The target is a peptidase S8/S53 domain-containing protein from Pseudomonadota.

Target sequence: MSVTVGIVDGGFGRVPATALQAGASFVTDGEGHVRREPATGRTLPHGEAVAALVLAAEPSAGLIDARVASPDHQPTPRAVATAIDWCVGEGARVINLSLGLLEDRAVLRDACDRAIARGVVLVAAAPARGTPVFPAAYPGVLSVSGDARCAMGQWSLLNRETAGRALYGCCPAGPDDARGGASMATARFTGIVARLLARFPCAGRNGLAEYLAACANWRGREYKGIAEIVS

Starting nanobody, numbered sequentially along its chain: QVQLVESGGGLVRTGGSLRLSCAASGSISNILAMKWYRQAPGLQREWIATIPIFSSANYASSVEGRFTGSRENEETVYLYLNNLEPEDTAVYYCEVLQLDRKRRYWGQGTQVTVSS

Predicted complex (target, then binder):
């Protein structure tokens, strides 16, 4: 049984047509309302890279293209929330959120809670340092940052020592561009989750967490920067 | 009933190599990883390797670089022991990590003896 992965990003069009299960754009108007529109027009390189990395990690995945960004628009909390709800309704089992919003908005938190209550796994990018970003900081969301120790297919279990730090790490390299390393690590981690769920479709939240903790290739943060500075 | 069978142990000289295998039999489902431990006489059982279902193996520092794990299939893994030293003498055990684990499953062990 294939696993359906929602990708909430700037869109993608370079994956094989057989991988695409559904597509839509979520555009915020001048009054703050979100409209669902056809997934047409230009995609962003970021969204193309994310989709490519998810498929590289789990080639049998079916993808949902939920566009919340374009050359003309930045994502908003309401657009992301609407996209999450839509991905759930389209049958997503995992949703990739290679984005981080600075505001903690109830509309986004509530959408994440609804998805999690339906057994959908949310995987979100978190910065290595700094203030919390959303939805990564919400309870139940699997937060991911870049971890250069991780090769393809590997992940780390990181200790959360301060708010806004990721619970997991993954390889930050992109296919073409390493910028925003947490976004690429998040996509790879989404693929790792999808691979497990493709093999064990009935895995619950606890079984997934047990696997991710027990089988992590690395543990704890790599703190070489501080050691290099002090020495 | 679930059965884990370790094999491949034996007597080998210092610097030698052995291949251990662990095979799960019976109705074991939802295997997430197979883990290797060893126990020398009078010592506590020591974790030495984990071979996950989908990712690369992890090793204890005491064996990293000398021991290599591989997976044949979901029920069978190998542990290659290279550059063996007398301190590697122990009974080697395998454990299965299952999704939604109810109990731990251990094999009977396989003896590795390294002579000088």

All structures and binding outcomes here are computed predictions, not measurements.

## Variant 1: positions 54 and 56

What do Phe54Met and Ser56Gly in the binder's CDR2 do to the starting design?

Prediction: The variant ranks worse and is dropped. Met54 covers the same target residues as phenylalanine: Arg195, Leu196 and Arg199. Gly56 loses serine's hydrogen bonds to target Gln154 and Asn217. That loss may matter, but so may the more flexible side chain at 54.

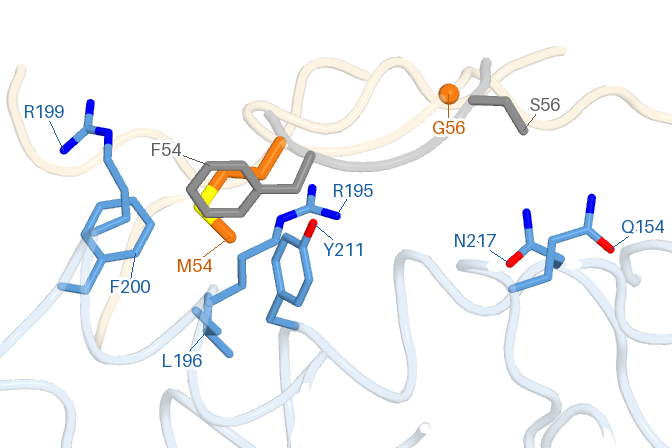
Phe54Met and Ser56Gly near target Gln154, Arg195, Leu196, Arg199 and Asn217, with old side chains gray, new ones orange and target residues blue. Each close-up shows one of several predicted models, with close polar atoms joined by dashes; the description keeps to bonds found in a majority of the models.

## Variant 2: positions 55 and 99

How does Ser55Ala fare alongside Leu99Tyr in CDR3?

Prediction: Binding is predicted to be greatly reduced. In the starting design, Ser55 rests against target Trp155, and Leu99 against target Phe200, Ala203 and Gly207. Tyrosine may be too bulky there, but the variant cannot be placed reliably on the target, so this remains a guess.

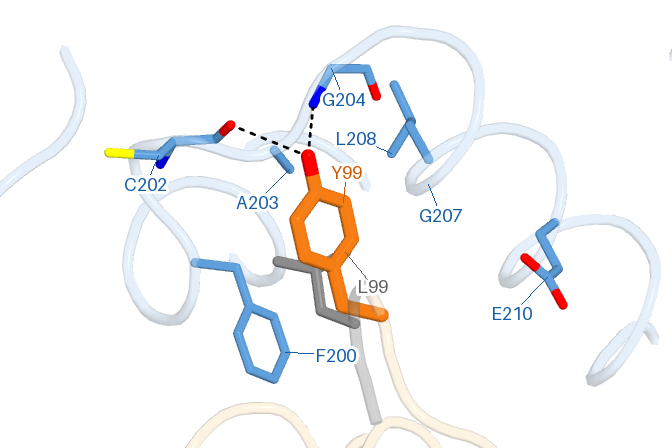
Leu99Tyr beside target Phe200, Ala203, Gly207 and Glu210.

## Variant 3: positions 31 and 33

What happens with Ile31Arg and Ala33Tyr in CDR1?

Prediction: The pair ranks far worse than the start. Ile31 only grazes target Phe200, as Ala33 does target Cys215. The variant has no dependable binding arrangement, and those faint contacts do not explain the drop.

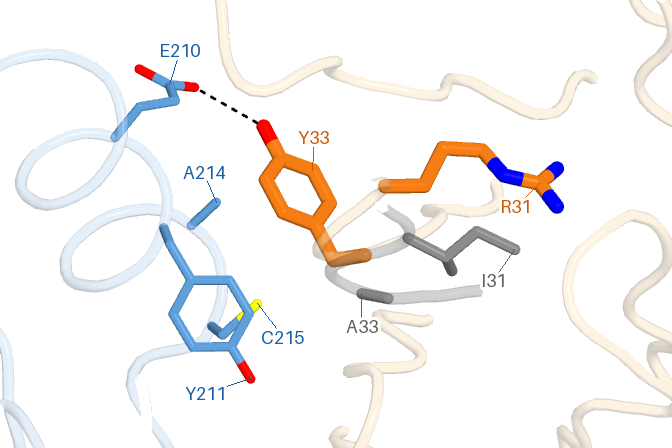
Ala33Tyr and Ile31Arg with target Glu210, Tyr211, Ala214 and Cys215.

## Variant 4: positions 30, 33, 99 and 101

How do Asn30Glu, Ala33Val, Leu99Ile and Arg101Tyr act together?

Prediction: By the model, the variant is far less likely to bind, and its placement is uncertain. Originally, Asn30 and Leu99 both lie against target Phe200, while Ala33 and Arg101 only brush the target. A charge beside that ring, or altered branching at 99, could be unfavorable.

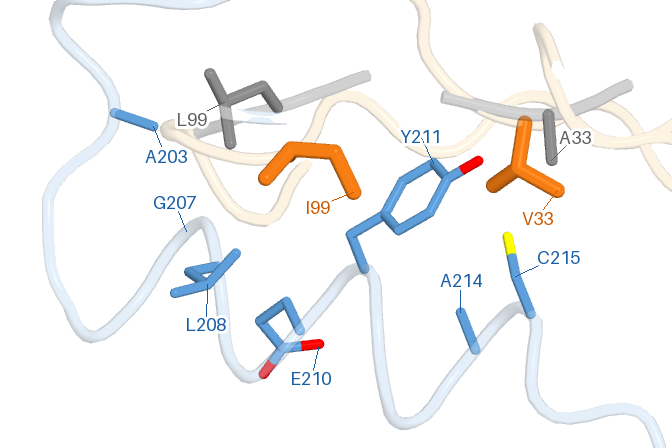
Leu99Ile and Ala33Val with target Ala203, Gly207, Tyr211 and Cys215.

## Variant 5: positions 30, 54, 58 and 99

What follows from Asn30Ile, Phe54Asp, Asn58Phe and Leu99Met?

Prediction: This set ranks far worse, with no trustworthy model of the complex. Asp54 puts a charge where phenylalanine covered target Leu196, a plausible cost despite the neighboring arginines. Phe58 also lacks the amide with which asparagine bonds to the backbone of target Ala216. No single mutation can be blamed.

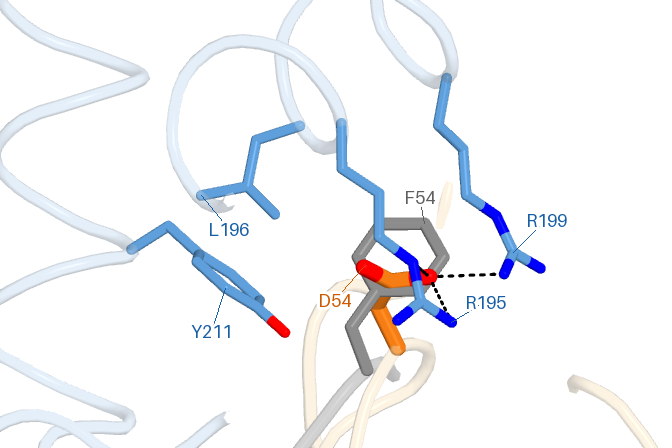
Phe54Asp among target Arg195, Leu196, Arg199 and Tyr211.

## Variant 6: position 99

What does Leu99Pro do alone?

Prediction: It sharply reduces predicted binding, and the nanobody finds no clear placement. Proline is shorter than leucine and constrains the backbone, so it probably gives up the packing against target Phe200, Ala203 and Gly207, distorts CDR3, or both.

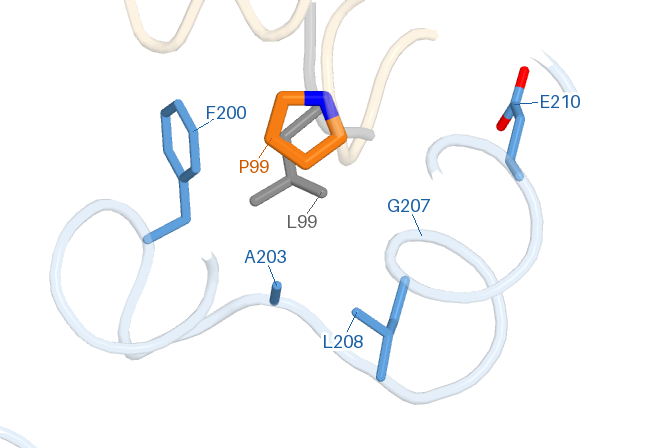
Leu99Pro beside target Phe200, Ala203 and Gly207.

## Variant 7: positions 33, 50, 52 and 56

Where do Ala33Arg, Thr50Arg, Pro52His and Ser56Val leave the design?

Prediction: It ranks far worse, so the start remains the running best. The compact Ala33, Thr50 and Pro52 sit by target Ala214 and Cys215, where larger replacements may crowd the surface. Valine also removes the hydroxyl at 56. The new contacts are too uncertain to check either idea.

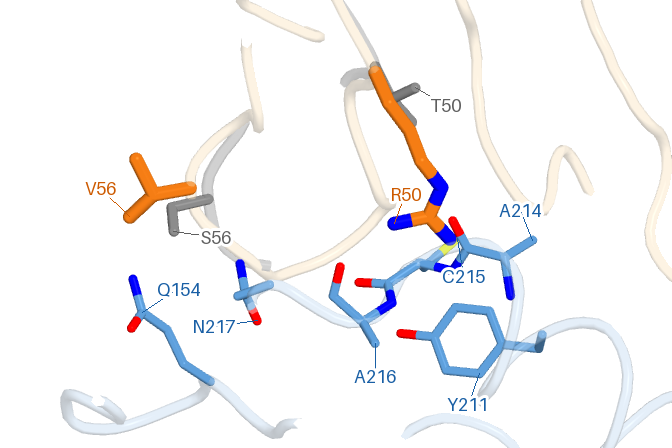
Ser56Val and Thr50Arg, laid onto the earlier design's pose, near target Gln154, Ala214, Cys215 and Asn217.

## Variant 8: position 55

What is the effect of Ser55Gly in CDR2?

Prediction: Binding is predicted to improve, and this becomes the running best. The contacts do not explain why. Position 55 stops touching target Trp155, binder Ile53 leaves target Phe200, and binder Ser56 loses hydrogen bonds to target Gln154 and Asn217. Glycine might let this version of the loop adopt an easier backbone shape.

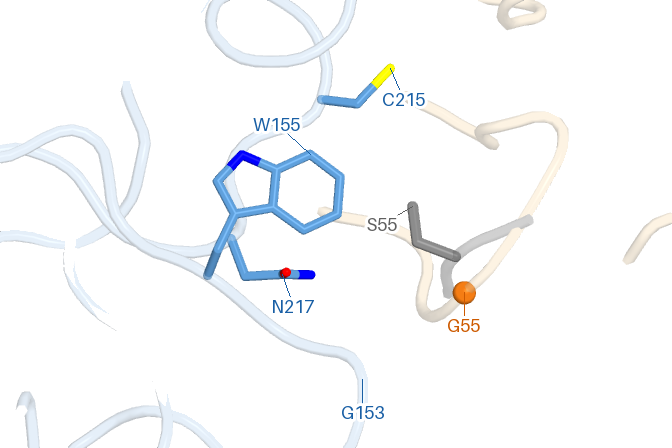
Ser55Gly near target Gly153, Trp155, Cys215 and Asn217.

## Variant 9: positions 31 and 32

With Gly55 in place, what do Ile31Leu and Leu32Tyr change?

Prediction: They leave predicted binding essentially unchanged and are not kept. Position 31 stays at the edge of the interface. Tyr32 retains leucine's contacts with target Phe200 and Tyr211, extends to Glu210, Ala214 and Cys215, and hydrogen bonds to Glu210. However, binder Asp100 now lies near that same glutamate, and their repulsion may offset the gain.

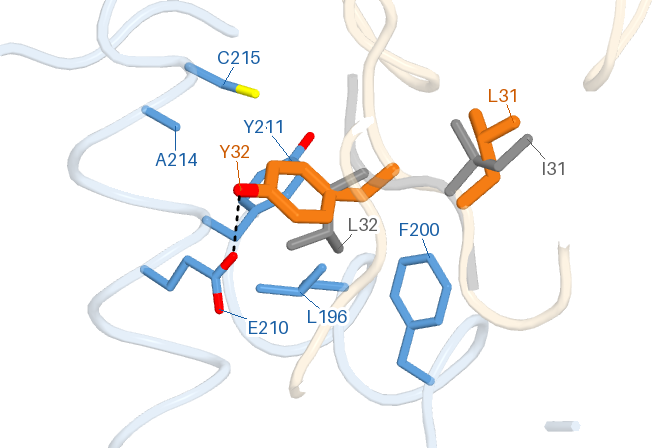
Leu32Tyr and Ile31Leu with target Phe200, Glu210, Tyr211, Ala214 and Cys215.

## Variant 10: positions 32 and 100

What if Leu32Tyr is paired with Asp100Leu?

Prediction: The variant ranks better, and both mutations are carried forward. Tyr32 makes the same contacts as in variant 9. Where Asp100 had no lasting contact, Leu100 lies against target Ala203, Asn206 and Gly207, and its backbone hydrogen bonds to Glu210. The nanobody also shifts: its Ile53 returns to target Phe200, its Leu99 reaches target Glu210, and its Phe54 backbone bonds to target Tyr211.

Replacing an acid with a nonpolar side chain near target Glu210 plausibly relieves repulsion while adding packing, although Asp100Leu is not tested alone.

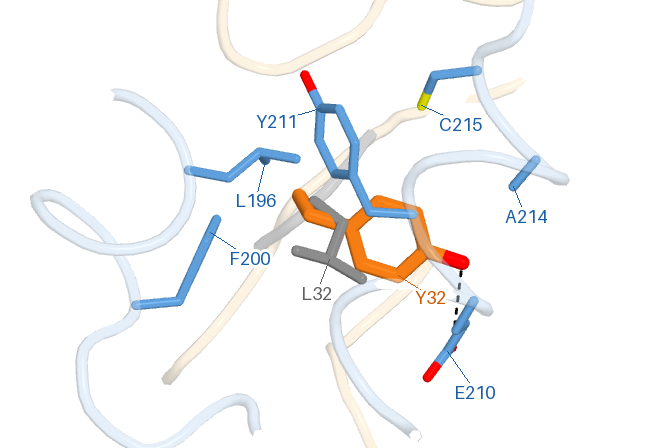
Leu32Tyr against target Phe200, Glu210, Tyr211, Ala214 and Cys215.

## Variant 11: position 56

How does the running best respond to Ser56Asp?

Prediction: It ranks about the same, so serine stays. Ser56 now only skims target Gln154 and Asn217, whereas aspartate hydrogen bonds to the first and, through its backbone, to the second. Meanwhile, the bond from the binder's Phe54 backbone to target Tyr211 disappears, perhaps cancelling the benefit.

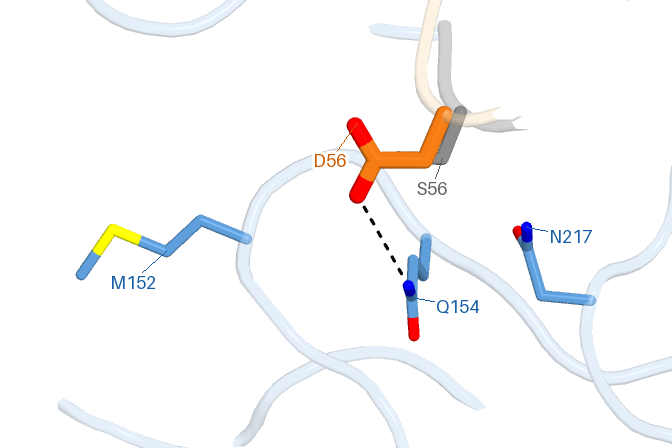
Ser56Asp near target Met152, Gln154 and Asn217.

## Variant 12: positions 54 to 57

What comes of combining Phe54Leu, Gly55Ser, Ser56Asp and Ala57Ile?

Prediction: The model finds this variant more likely to bind, and all four mutations enter the running best. Leu54 keeps phenylalanine's packing with target Leu196 and Arg199 and its backbone bond to Tyr211. It also reaches target Phe200 and trades packing against Arg195 for a backbone hydrogen bond. Ser55 meets target Trp155 and bonds to Tyr211, Asp56 bonds to target Gln154, and position 57 still makes no stable contact.

Elsewhere, binder Ile53 gains contact with target Arg199, and binder Arg104 loses a salt bridge to target Glu210. Because removing Ser55 helped earlier, its value probably depends on its surroundings, and the credit belongs to the set.

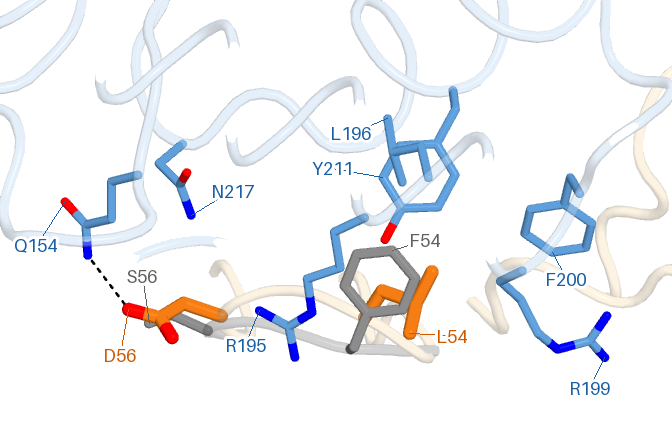
Phe54Leu and Ser56Asp with target Gln154, Arg195, Leu196, Arg199, Phe200 and Tyr211.

## Variant 13: positions 50 and 56

What do Thr50Arg and Asp56Ile do to this loop?

Prediction: Predicted binding falls steeply. Thr50 hardly reaches target Ala214, whereas Arg50 bonds to the backbone of target Ala214 and Ala216 but approaches the positive charge of Arg219. Ile56 touches target Gly153 and Gln154 without aspartate's hydrogen bond. Binder Asn58 also loses its bonds to the target backbone, and binder Ile53 leaves target Arg199. Repulsion and lost contacts may together outweigh the new bonds.

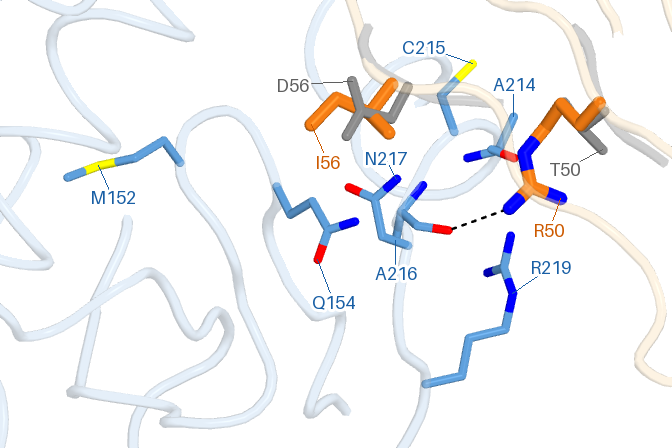
Thr50Arg and Asp56Ile near target Gln154, Ala214, Ala216 and Arg219.

## Variant 14: positions 35 and 58

How do Lys35Val and Asn58Val compare with the running best?

Prediction: The ranking hardly moves, and neither is kept. Val35 loses lysine's marginal contact with target Ala214. Val58 still leans on target Asn217 but gives up the hydrogen bonds to it and to the backbone of Cys215 and Ala216. Those bonds therefore seem dispensable here, which suggests their loss alone does not explain variant 13.

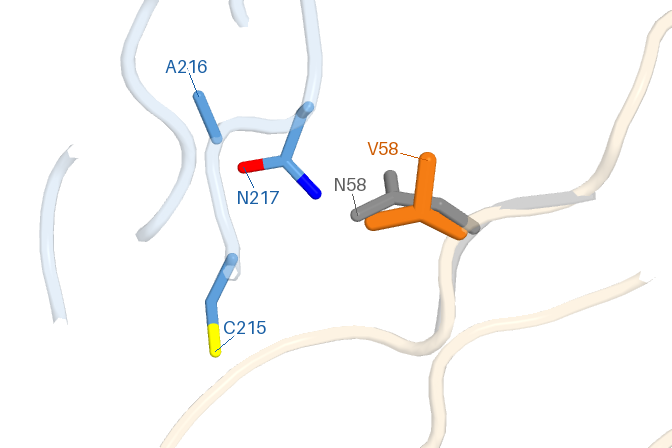
Asn58Val beside target Cys215, Ala216 and Asn217.

## Variant 15: positions 32, 35, 53 and 56

What results from Tyr32Ile, Lys35Asp, Ile53Asp and Asp56Ser?

Prediction: The variant ranks far worse. Ile32 holds only target Phe200 and Tyr211, losing tyrosine's wider reach and its bond to Glu210, and Asp35 makes no stable contact. Asp53 swaps packing against target Arg199 for a salt bridge but sets a charge against Phe200. Ser56 bonds to target Gln154 and Asn217, while binder Ser55, Asn58 and Leu100 lose some contacts. Poorer nonpolar coverage is a likely cause, though the mutations cannot be separated.

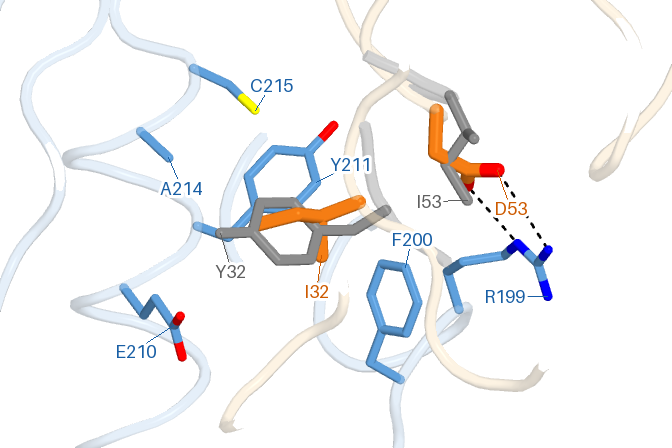
Tyr32Ile and Ile53Asp with target Arg199, Phe200, Glu210 and Tyr211.

## What the predictions favor

Variant 12 is the overall best, ranking far better than the start with a confidently predicted interface. It carries Leu32Tyr, Phe54Leu, Ser56Asp, Ala57Ile and Asp100Leu, with serine restored at 55.

Final sequence: QVQLVESGGGLVRTGGSLRLSCAASGSISNIYAMKWYRQAPGLQREWIATIPILSDINYASSVEGRFTGSRENEETVYLYLNNLEPEDTAVYYCEVLQLLRKRRYWGQGTQVTVSS

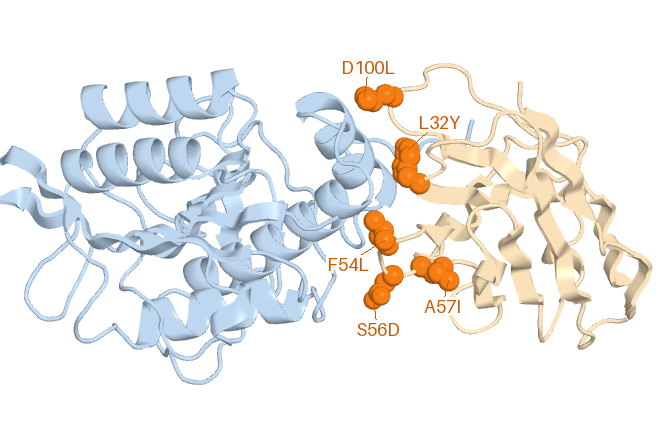
The final complex, with the target pale blue, the binder pale orange and side chains that differ from the start as orange spheres.

The predictions favor nonpolar coverage around target Phe200 and the adjoining helices. The binder supplies it through Ile53, Leu54, Leu99 and Leu100, together with Tyr32, which both packs broadly and hydrogen bonds to target Glu210. Every variant that replaces Leu99 ranks far worse, although only proline is tested alone.

Around that core, the favored binder keeps compact Pro52 against target Cys215, Glu74 in a salt bridge with target Arg199, and a small polar residue, aspartate or serine, at 56 near target Gln154. Position 55 suits glycine or serine depending on context, and position 58 appears to tolerate valine.

The results argue against acids at binder positions 53 and 54, a negative charge at 100 near target Glu210, and bulky or positive residues at 33, 50 and 52. These cautions are inferred from combined mutations. Extra hydrogen bonds alone do not reliably improve predicted binding, so each should be weighed against the packing and charges around it.